# Side-chain substitutions in a minibinder against a thioesterase domain

The target is a thioesterase domain-containing protein from Alphaproteobacteria.

Target sequence: MAFSSRYEITVEWGDCDPAGIVYYPSYFRWCDQATYRLFLAAGLKRDDVSSGQWKEGTPLVRAECSFRRPSQHGEKLTIESQVARFGGSSFSISHIFRDAAGEVAAEGSETRIWARKDGDARSLKSVPIPDEVRRRLGG

Starting binder sequence: MEKTIRLEIEYPDENTRLVSLYISGDDEEKEYDFIAYKDGDSYKFESEDKEIGEFSEELVKAILKS

Folding the sequences together gives this model.
């Protein structure tokens, strides 16, 4: 049930405001990257979930981060990620950011839907999460 | 003490993202609504709330694929 992945980053100047403190949007970018790595760890290749002629994808419908302490340039953060909840077409991903001491610096979550492009309407249509994908992500 | 940032995103068509941004802390929550329009590899933004500008654009760039 508890399939998870780990993603390590080192905070770089491009992640920070001028004072060297991580700029809040960077955490959200790291969540997106961590989700990609979670899929990769589950054996779901980029071609399986997105492509240049992308028919199906996992668009983000909700993202949230709660911040417990700021992180600074040069710090290392470890992001532990897992799917915390499955619906029929939706799923929520938990991201826990830990500092080098193992203390929680931030907590993130994302809600995504399994969707395909409706070619004629040029819009996204939610579809059920494939059984294999659900199994591989711990569902 | 603890701050929370939350976004909710709707996709009315392939180029339009309706974004609600919520910033919470110290018993207060502020909501900002804006539209992000896909423009090639980037986004153009429209908001009635002039407080929101650069911060919201950086959030969208961080989490929305081009």

All structures and binding outcomes described here are computed rather than measured.

## 1. Mutant E2M/I5L/R6K/Y11R

The E2M/I5L/R6K/Y11R mutant is predicted to bind worse than the starting sequence, which remains the working design. In the binder's first strand, Leu5 keeps the contacts of isoleucine, while Lys6 loses its packing against target Arg62. In the flanking loops, Met2 still touches target Ser66, but Arg11 gives up the tyrosine's packing against target Leu60. That lost hydrophobic contact may matter, although no substitution is isolated.

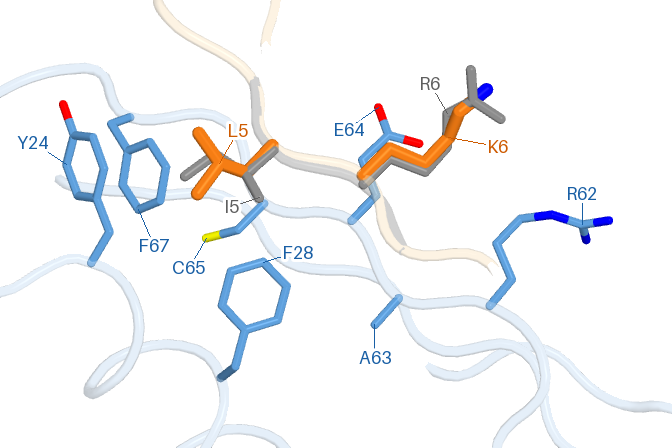
I5L and R6K near target Tyr24, Phe28, Arg62, Glu64 and Phe67, with old side chains gray, new ones orange and target residues blue. Here and below, any dashes link polar atoms that lie close in one sampled model; the discussion ignores those that don't recur across predictions.

## 2. Mutant K3Y/Y11V/D13P/E58L

K3Y/Y11V/D13P/E58L is expected to bind far more loosely than the working design. Originally, binder Lys3 touches target Tyr24, binder Tyr11 covers target Pro59 and Leu60, and binder Glu58 meets target Tyr23 and Pro25; binder Asp13 is peripheral. The mutant cannot be placed reliably on the target, so its contacts offer no explanation.

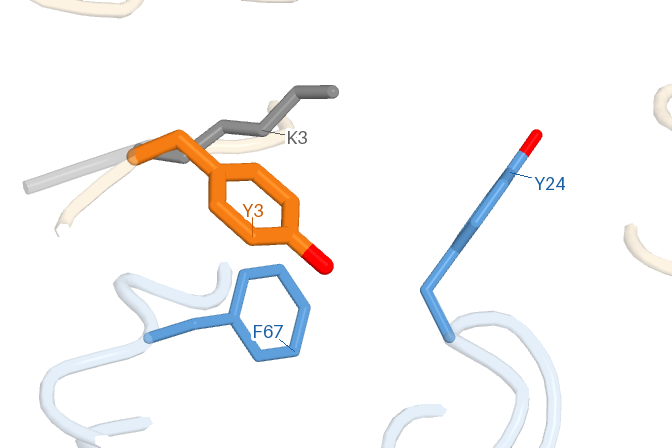
K3Y beside target Tyr24 and Phe67.

## 3. Mutant K3F/I5K/F55M/E58M

The predicted outcome of K3F/I5K/F55M/E58M is a loss of binding. Both methionines preserve the contacts of the binder's helix, but Phe3 no longer rests on target Tyr24. Binder Lys5 lies where isoleucine did, among target Tyr24, Phe28 and Phe67. Partly burying a charge in this aromatic cluster is one plausible cost.

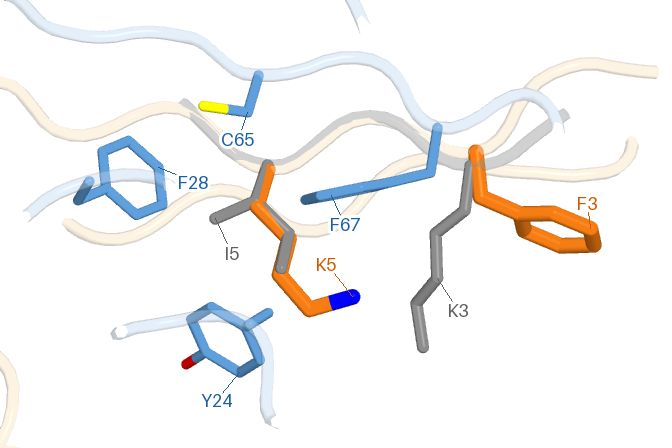
I5K and K3F with target Tyr24, Phe28, Cys65 and Phe67.

## 4. Mutant L7V

L7V merits a look because it leaves predicted binding about where it was. The binder strand keeps its backbone hydrogen bond to target Ala63, although the shorter valine no longer packs against target Phe28. That contact seems dispensable in this setting. The working design retains Leu7.

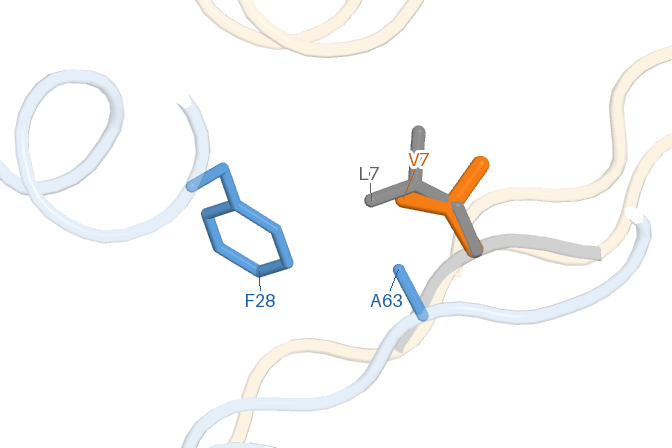
L7V next to target Phe28 and Ala63.

## 5. Mutant D13R

Under D13R, computed affinity holds steady. Asp13, in a binder loop, only grazes target Arg122 and Ser123, and the new arginine just brushes the former. So little contact probably explains why a charge reversal is tolerated. The substitution is not kept.

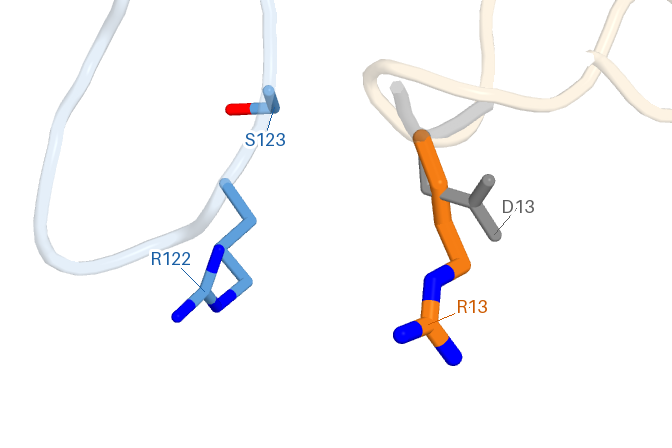
D13R near target Arg122 and Ser123.

## 6. Mutant I9W

For the I9W mutant, the modelled interface is weaker. Ile9, on the binder strand, rests against target Leu60 and forms a backbone hydrogen bond with target Val61. Tryptophan keeps both, adding packing against target Val61 and Ala63 and a hydrogen bond to the target's Leu60 backbone. These gains do not explain the loss; the bulky ring may be costly to accommodate.

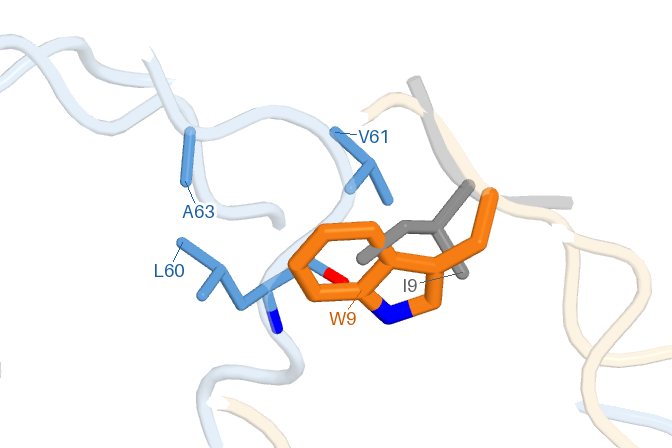
I9W with target Leu60, Val61 and Ala63.

## 7. Mutant I5D/I9L/F55V/E58L

I5D/I9L/F55V/E58L is predicted to be far looser than the working design, and yields no dependable complex. Aspartate puts a charge where binder Ile5 meets the target's aromatic cluster, and valine removes the binder's Phe55 ring from target Tyr23, Tyr24 and Pro25. Either could be damaging, but neither can be separated from I9L and E58L.

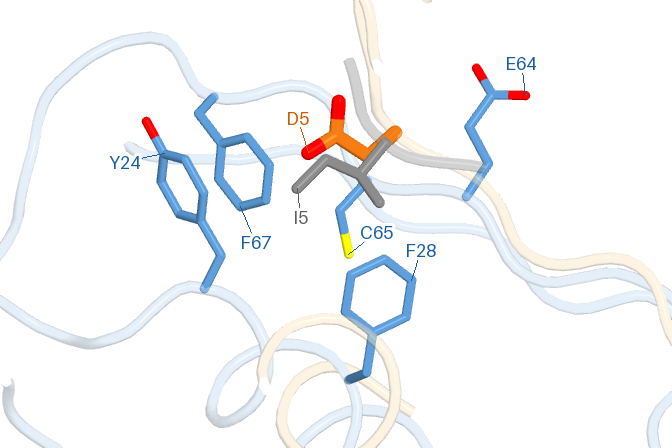
I5D, laid onto the earlier design's pose, near target Tyr24, Phe28 and Phe67.

## 8. Mutant E2K/I5K/E8M/K65D

The computed outcome of E2K/I5K/E8M/K65D is a large loss of binding. Reversing binder Glu2 and Lys65 might relieve repulsion from target Glu107 and Arg46, respectively, and binder Glu8 has little contact to lose. No trustworthy pose emerges, however. A charge at binder position 5 accompanies a loss for the third time, though always with other substitutions.

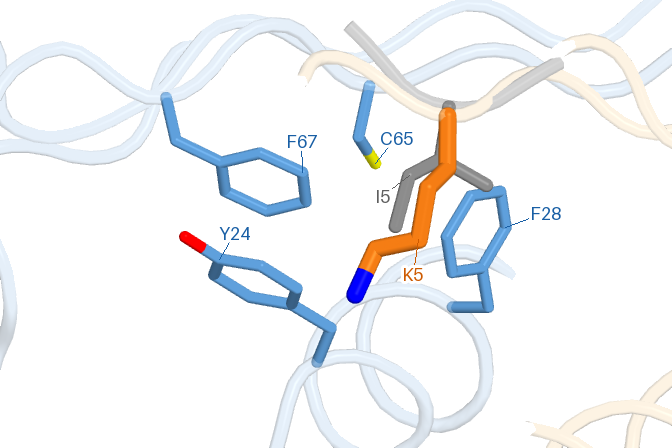
I5K, superposed on the earlier design's pose, among target Tyr24, Phe28 and Phe67.

## 9. Mutant E58D

E58D deserves attention because it improves predicted binding. Glu58, in the binder helix, lies against target Tyr23 and Pro25. Aspartate preserves both contacts and adds a hydrogen bond to that tyrosine. Being one methylene shorter, it probably holds its carboxylate in a better position, with less flexibility to lose. This mutant becomes the working design.

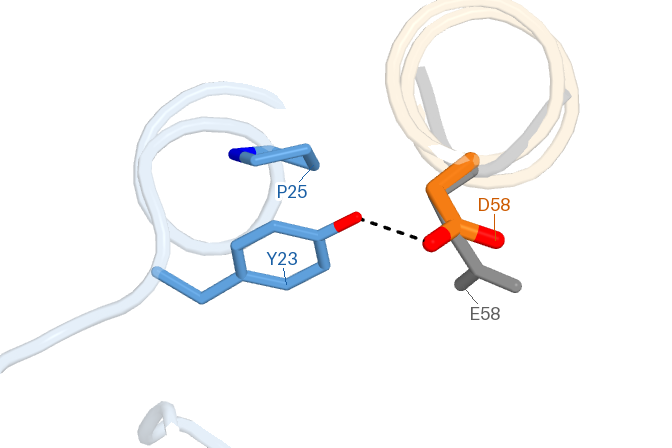
E58D beside target Tyr23 and Pro25.

## 10. Mutant K3V

With K3V, predicted affinity stays level. In the new working design, Lys3 touches target Tyr24 and Phe67 and pairs with the latter's backbone. Valine does the same, which suggests that the lysine's charge contributes little. Lys3 stays in the binder.

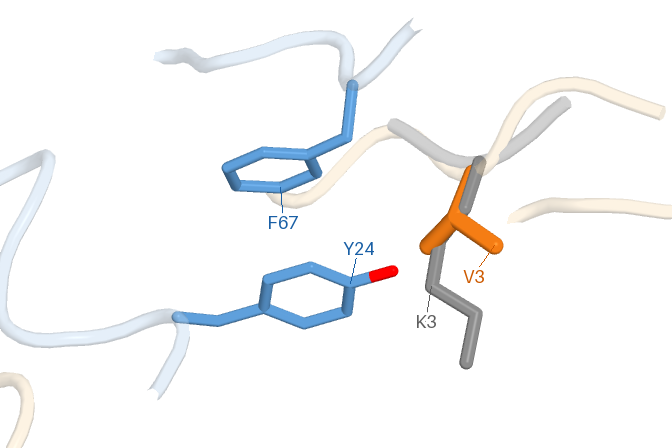
K3V with target Tyr24 and Phe67.

## 11. Mutant E48K

The E48K mutant is modelled to bind no differently. Neither glutamate nor lysine makes lasting contact with the target from this binder loop, which probably accounts for the indifference. The substitution is not carried forward.

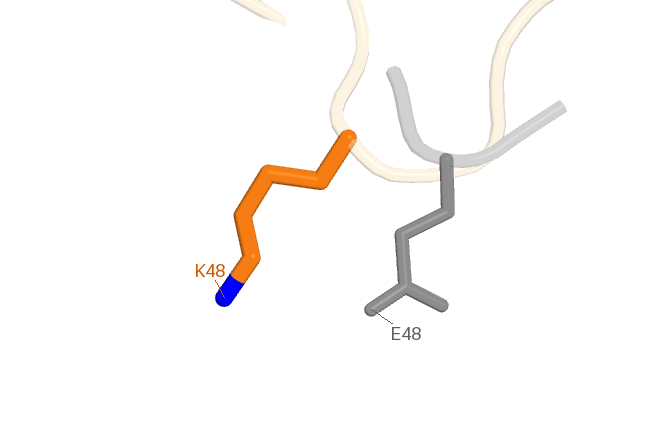
E48K, with no target residue near enough to be drawn.

## 12. Mutant R6Q/L7G/E8R/L59F

R6Q/L7G/E8R/L59F is expected to hold the target far more loosely than the working design does. Without a reliable pose, the reasons are conjectural. Gln6 removes a like charge near target Arg62, but Arg8 introduces another, replacing a binder glutamate that now forms a salt bridge there. Gly7 removes a side chain from target Phe28 and may weaken the binder strand, while binder Phe59 may crowd target Pro25 and Phe28.

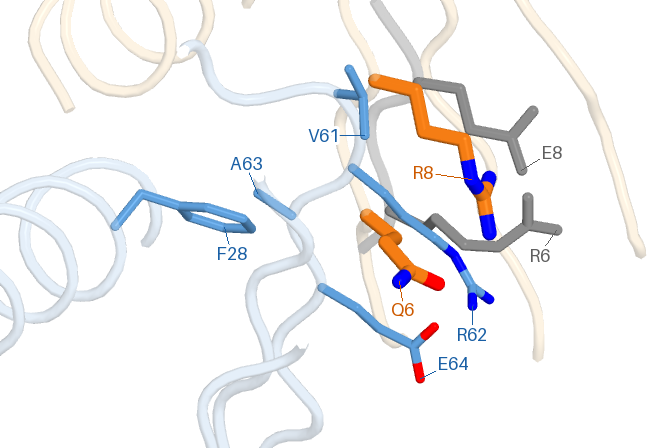
E8R and R6Q, laid onto the earlier design's pose, near target Val61, Arg62 and Glu64.

## 13. Mutant K3V/L7I/F55M/I63V

The predicted result of K3V/L7I/F55M/I63V is no real change in binding. Each new binder residue keeps its predecessor's partners: Val3 meets target Tyr24 and Phe67, Ile7 meets target Phe28, Met55 covers target Tyr23 to Pro25, and Val63 touches target Phe28 and Leu60. Hydrophobic exchanges that preserve packing appear tolerable here. None is adopted at this point.

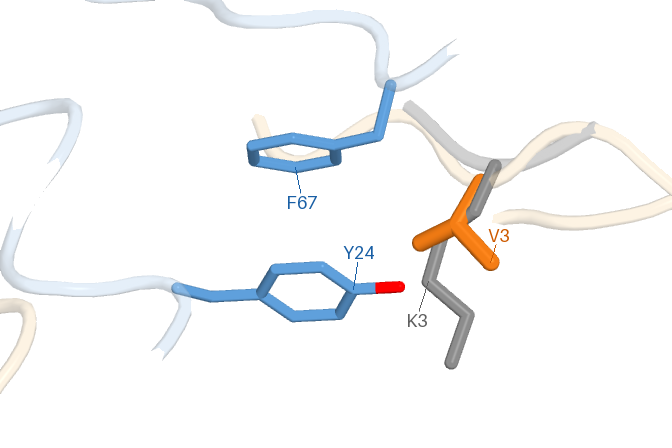
K3V against target Tyr24 and Phe67.

## 14. Mutant Y11P/F55M/L59T/I63V

Y11P/F55M/L59T/I63V is worth examining because it impairs predicted binding. Binder Pro11 loses the tyrosine's packing against target Pro59 and Leu60, along with its hydrogen bond to the latter's backbone. Binder Thr59 keeps target Phe28 but loses target Pro25. Since F55M and I63V are tolerated in the preceding mutant, Y11P and L59T are the likelier causes.

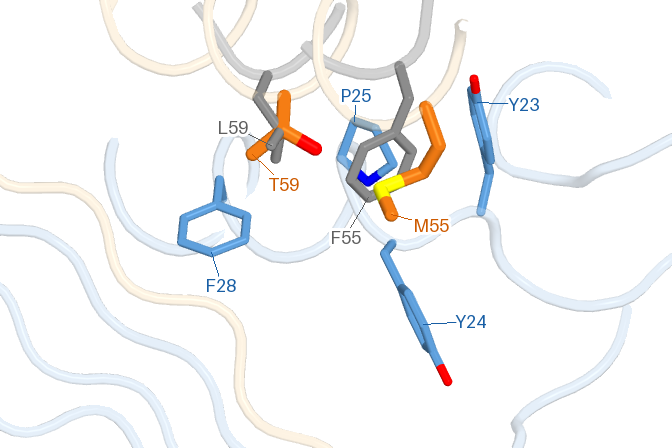
F55M and L59T with target Tyr23, Tyr24, Pro25 and Phe28.

## 15. Mutant E8F/E14A/L59I/I63V

Under E8F/E14A/L59I/I63V, computed affinity goes up. On the binder strand, Phe8 trades a salt bridge with target Arg62 for packing, a pairing that suits an aromatic ring and a flat guanidinium group. In the binder loop, Ala14 gives up a salt bridge and packing with target Arg122 but keeps the backbone hydrogen bond.

In the binder helix, Ile59 still meets target Pro25 and Phe28, and Val63 still meets target Phe28 and Leu60. Binder Leu7 gains contact with target Ala63. Better nonpolar fit may outweigh the lost ion pairs, although no single substitution can be credited. All four enter the working design.

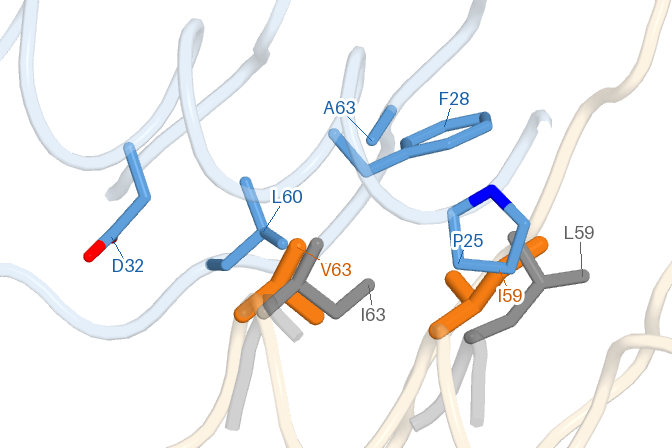
I63V and L59I near target Pro25, Phe28, Asp32 and Leu60.

## 16. Mutant E2Y/Y11M/D13E/F55L

For the E2Y/Y11M/D13E/F55L mutant, predicted binding is far worse. The binder shifts, with Tyr2 reaching target Tyr24 and Phe67, and Glu13 reaching target Ile113 and Leu124. Meanwhile binder Met11 holds no lasting contact, binder Leu55 only skims target Tyr24, and binder Asp58 parts from target Tyr23. The new contacts apparently cannot replace those lost from the loop and helix.

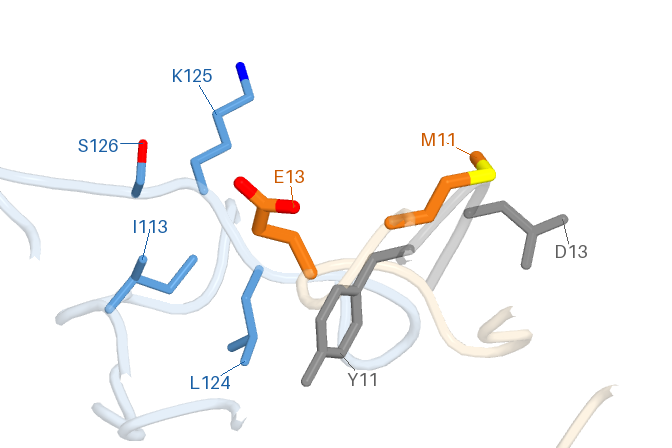
D13E and Y11M, with the old binder laid onto the new pose, near target Ile113 and Leu124.

## 17. Mutant L7V

L7V, made in the current working design, is predicted to loosen binding. Binder Leu7 now rests on both Phe28 and Ala63 of the target. Valine keeps the former and the backbone hydrogen bond but loses the Ala63 packing, and binder Ala62 loses target Arg29. The contrast with mutant 4 suggests that the value of leucine's reach depends on its neighbours.

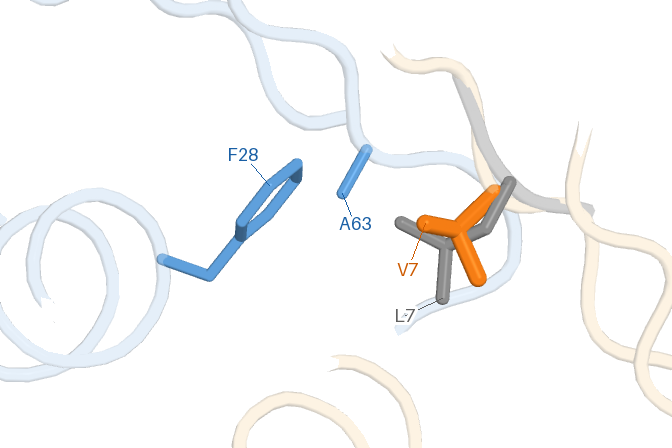
L7V beside target Phe28 and Ala63.

## 18. Mutant A62V

The modelled outcome of A62V is a large loss of binding. Ala62, in the binder helix, sits against target Arg29, whereas valine only grazes that residue and those nearby. Binder Phe55 loses target Tyr24 and Pro25, and binder Lys3 also loses that tyrosine, despite a few gains elsewhere. The branched side chain probably prevents the helix from seating closely.

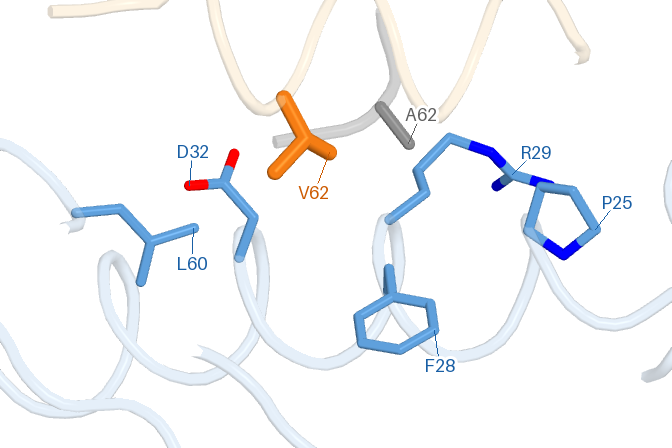
A62V among target Pro25, Phe28, Arg29, Asp32 and Leu60.

## 19. Mutant I59V

I59V is of interest because it scarcely moves predicted binding. Valine keeps the binder helix in contact with target Pro25 and Phe28, and binder Ala62 now also reaches that phenylalanine, perhaps compensating for the missing carbon. The working design keeps Ile59.

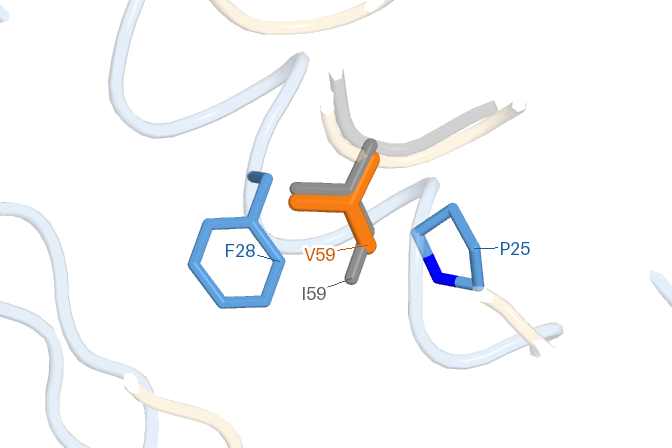
I59V next to target Pro25 and Phe28.

## The final design and what the target favors

The best design overall is mutant 15, which carries E8F/E14A/E58D/L59I/V63 side-chain changes relative to the start, the last being I63V. It is predicted to bind far better than the starting binder, and its interface is modelled with confidence.

Final binder sequence: MEKTIRLFIEYPDANTRLVSLYISGDDEEKEYDFIAYKDGDSYKFESEDKEIGEFSEDIVKAVLKS

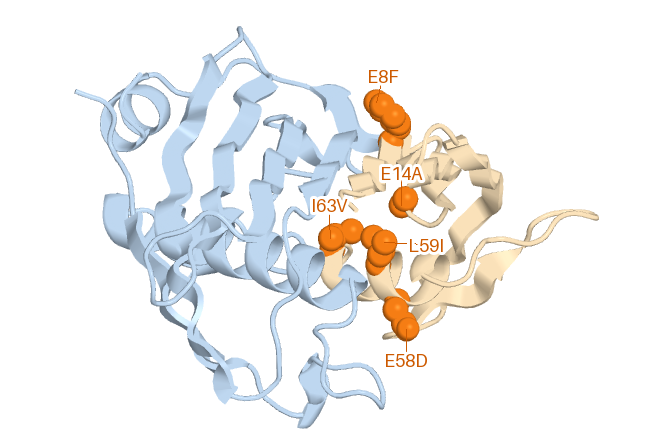
The final complex, with the target pale blue, the binder pale orange and side chains that differ from the start as orange spheres.

The predictions favor a binder strand whose positions 3, 5, 7 and 9 pair with the backbone of target Phe67, Cys65, Ala63 and Val61. Along it they favor Ile5 in the target's aromatic cluster, Leu7 for its reach, and Ile9 over tryptophan; position 3 accepts lysine or valine. Binder Phe8, against target Arg62, and Ala14 belong to a favored combination. Binder Tyr11 seems worth keeping, since every mutant replacing it fares worse, though none does so alone.

On the binder helix, the predictions favor phenylalanine or methionine at 55, aspartate at 58 to hydrogen-bond with target Tyr23, aliphatic residues at 59 and 63 around target Phe28, and a small alanine at 62. They argue against added bulk at binder positions 9 and 62 and, less directly, against charge at 5 or glycine at 7. Charge reversals at the binder's peripheral positions 13 and 48 bring no predicted benefit.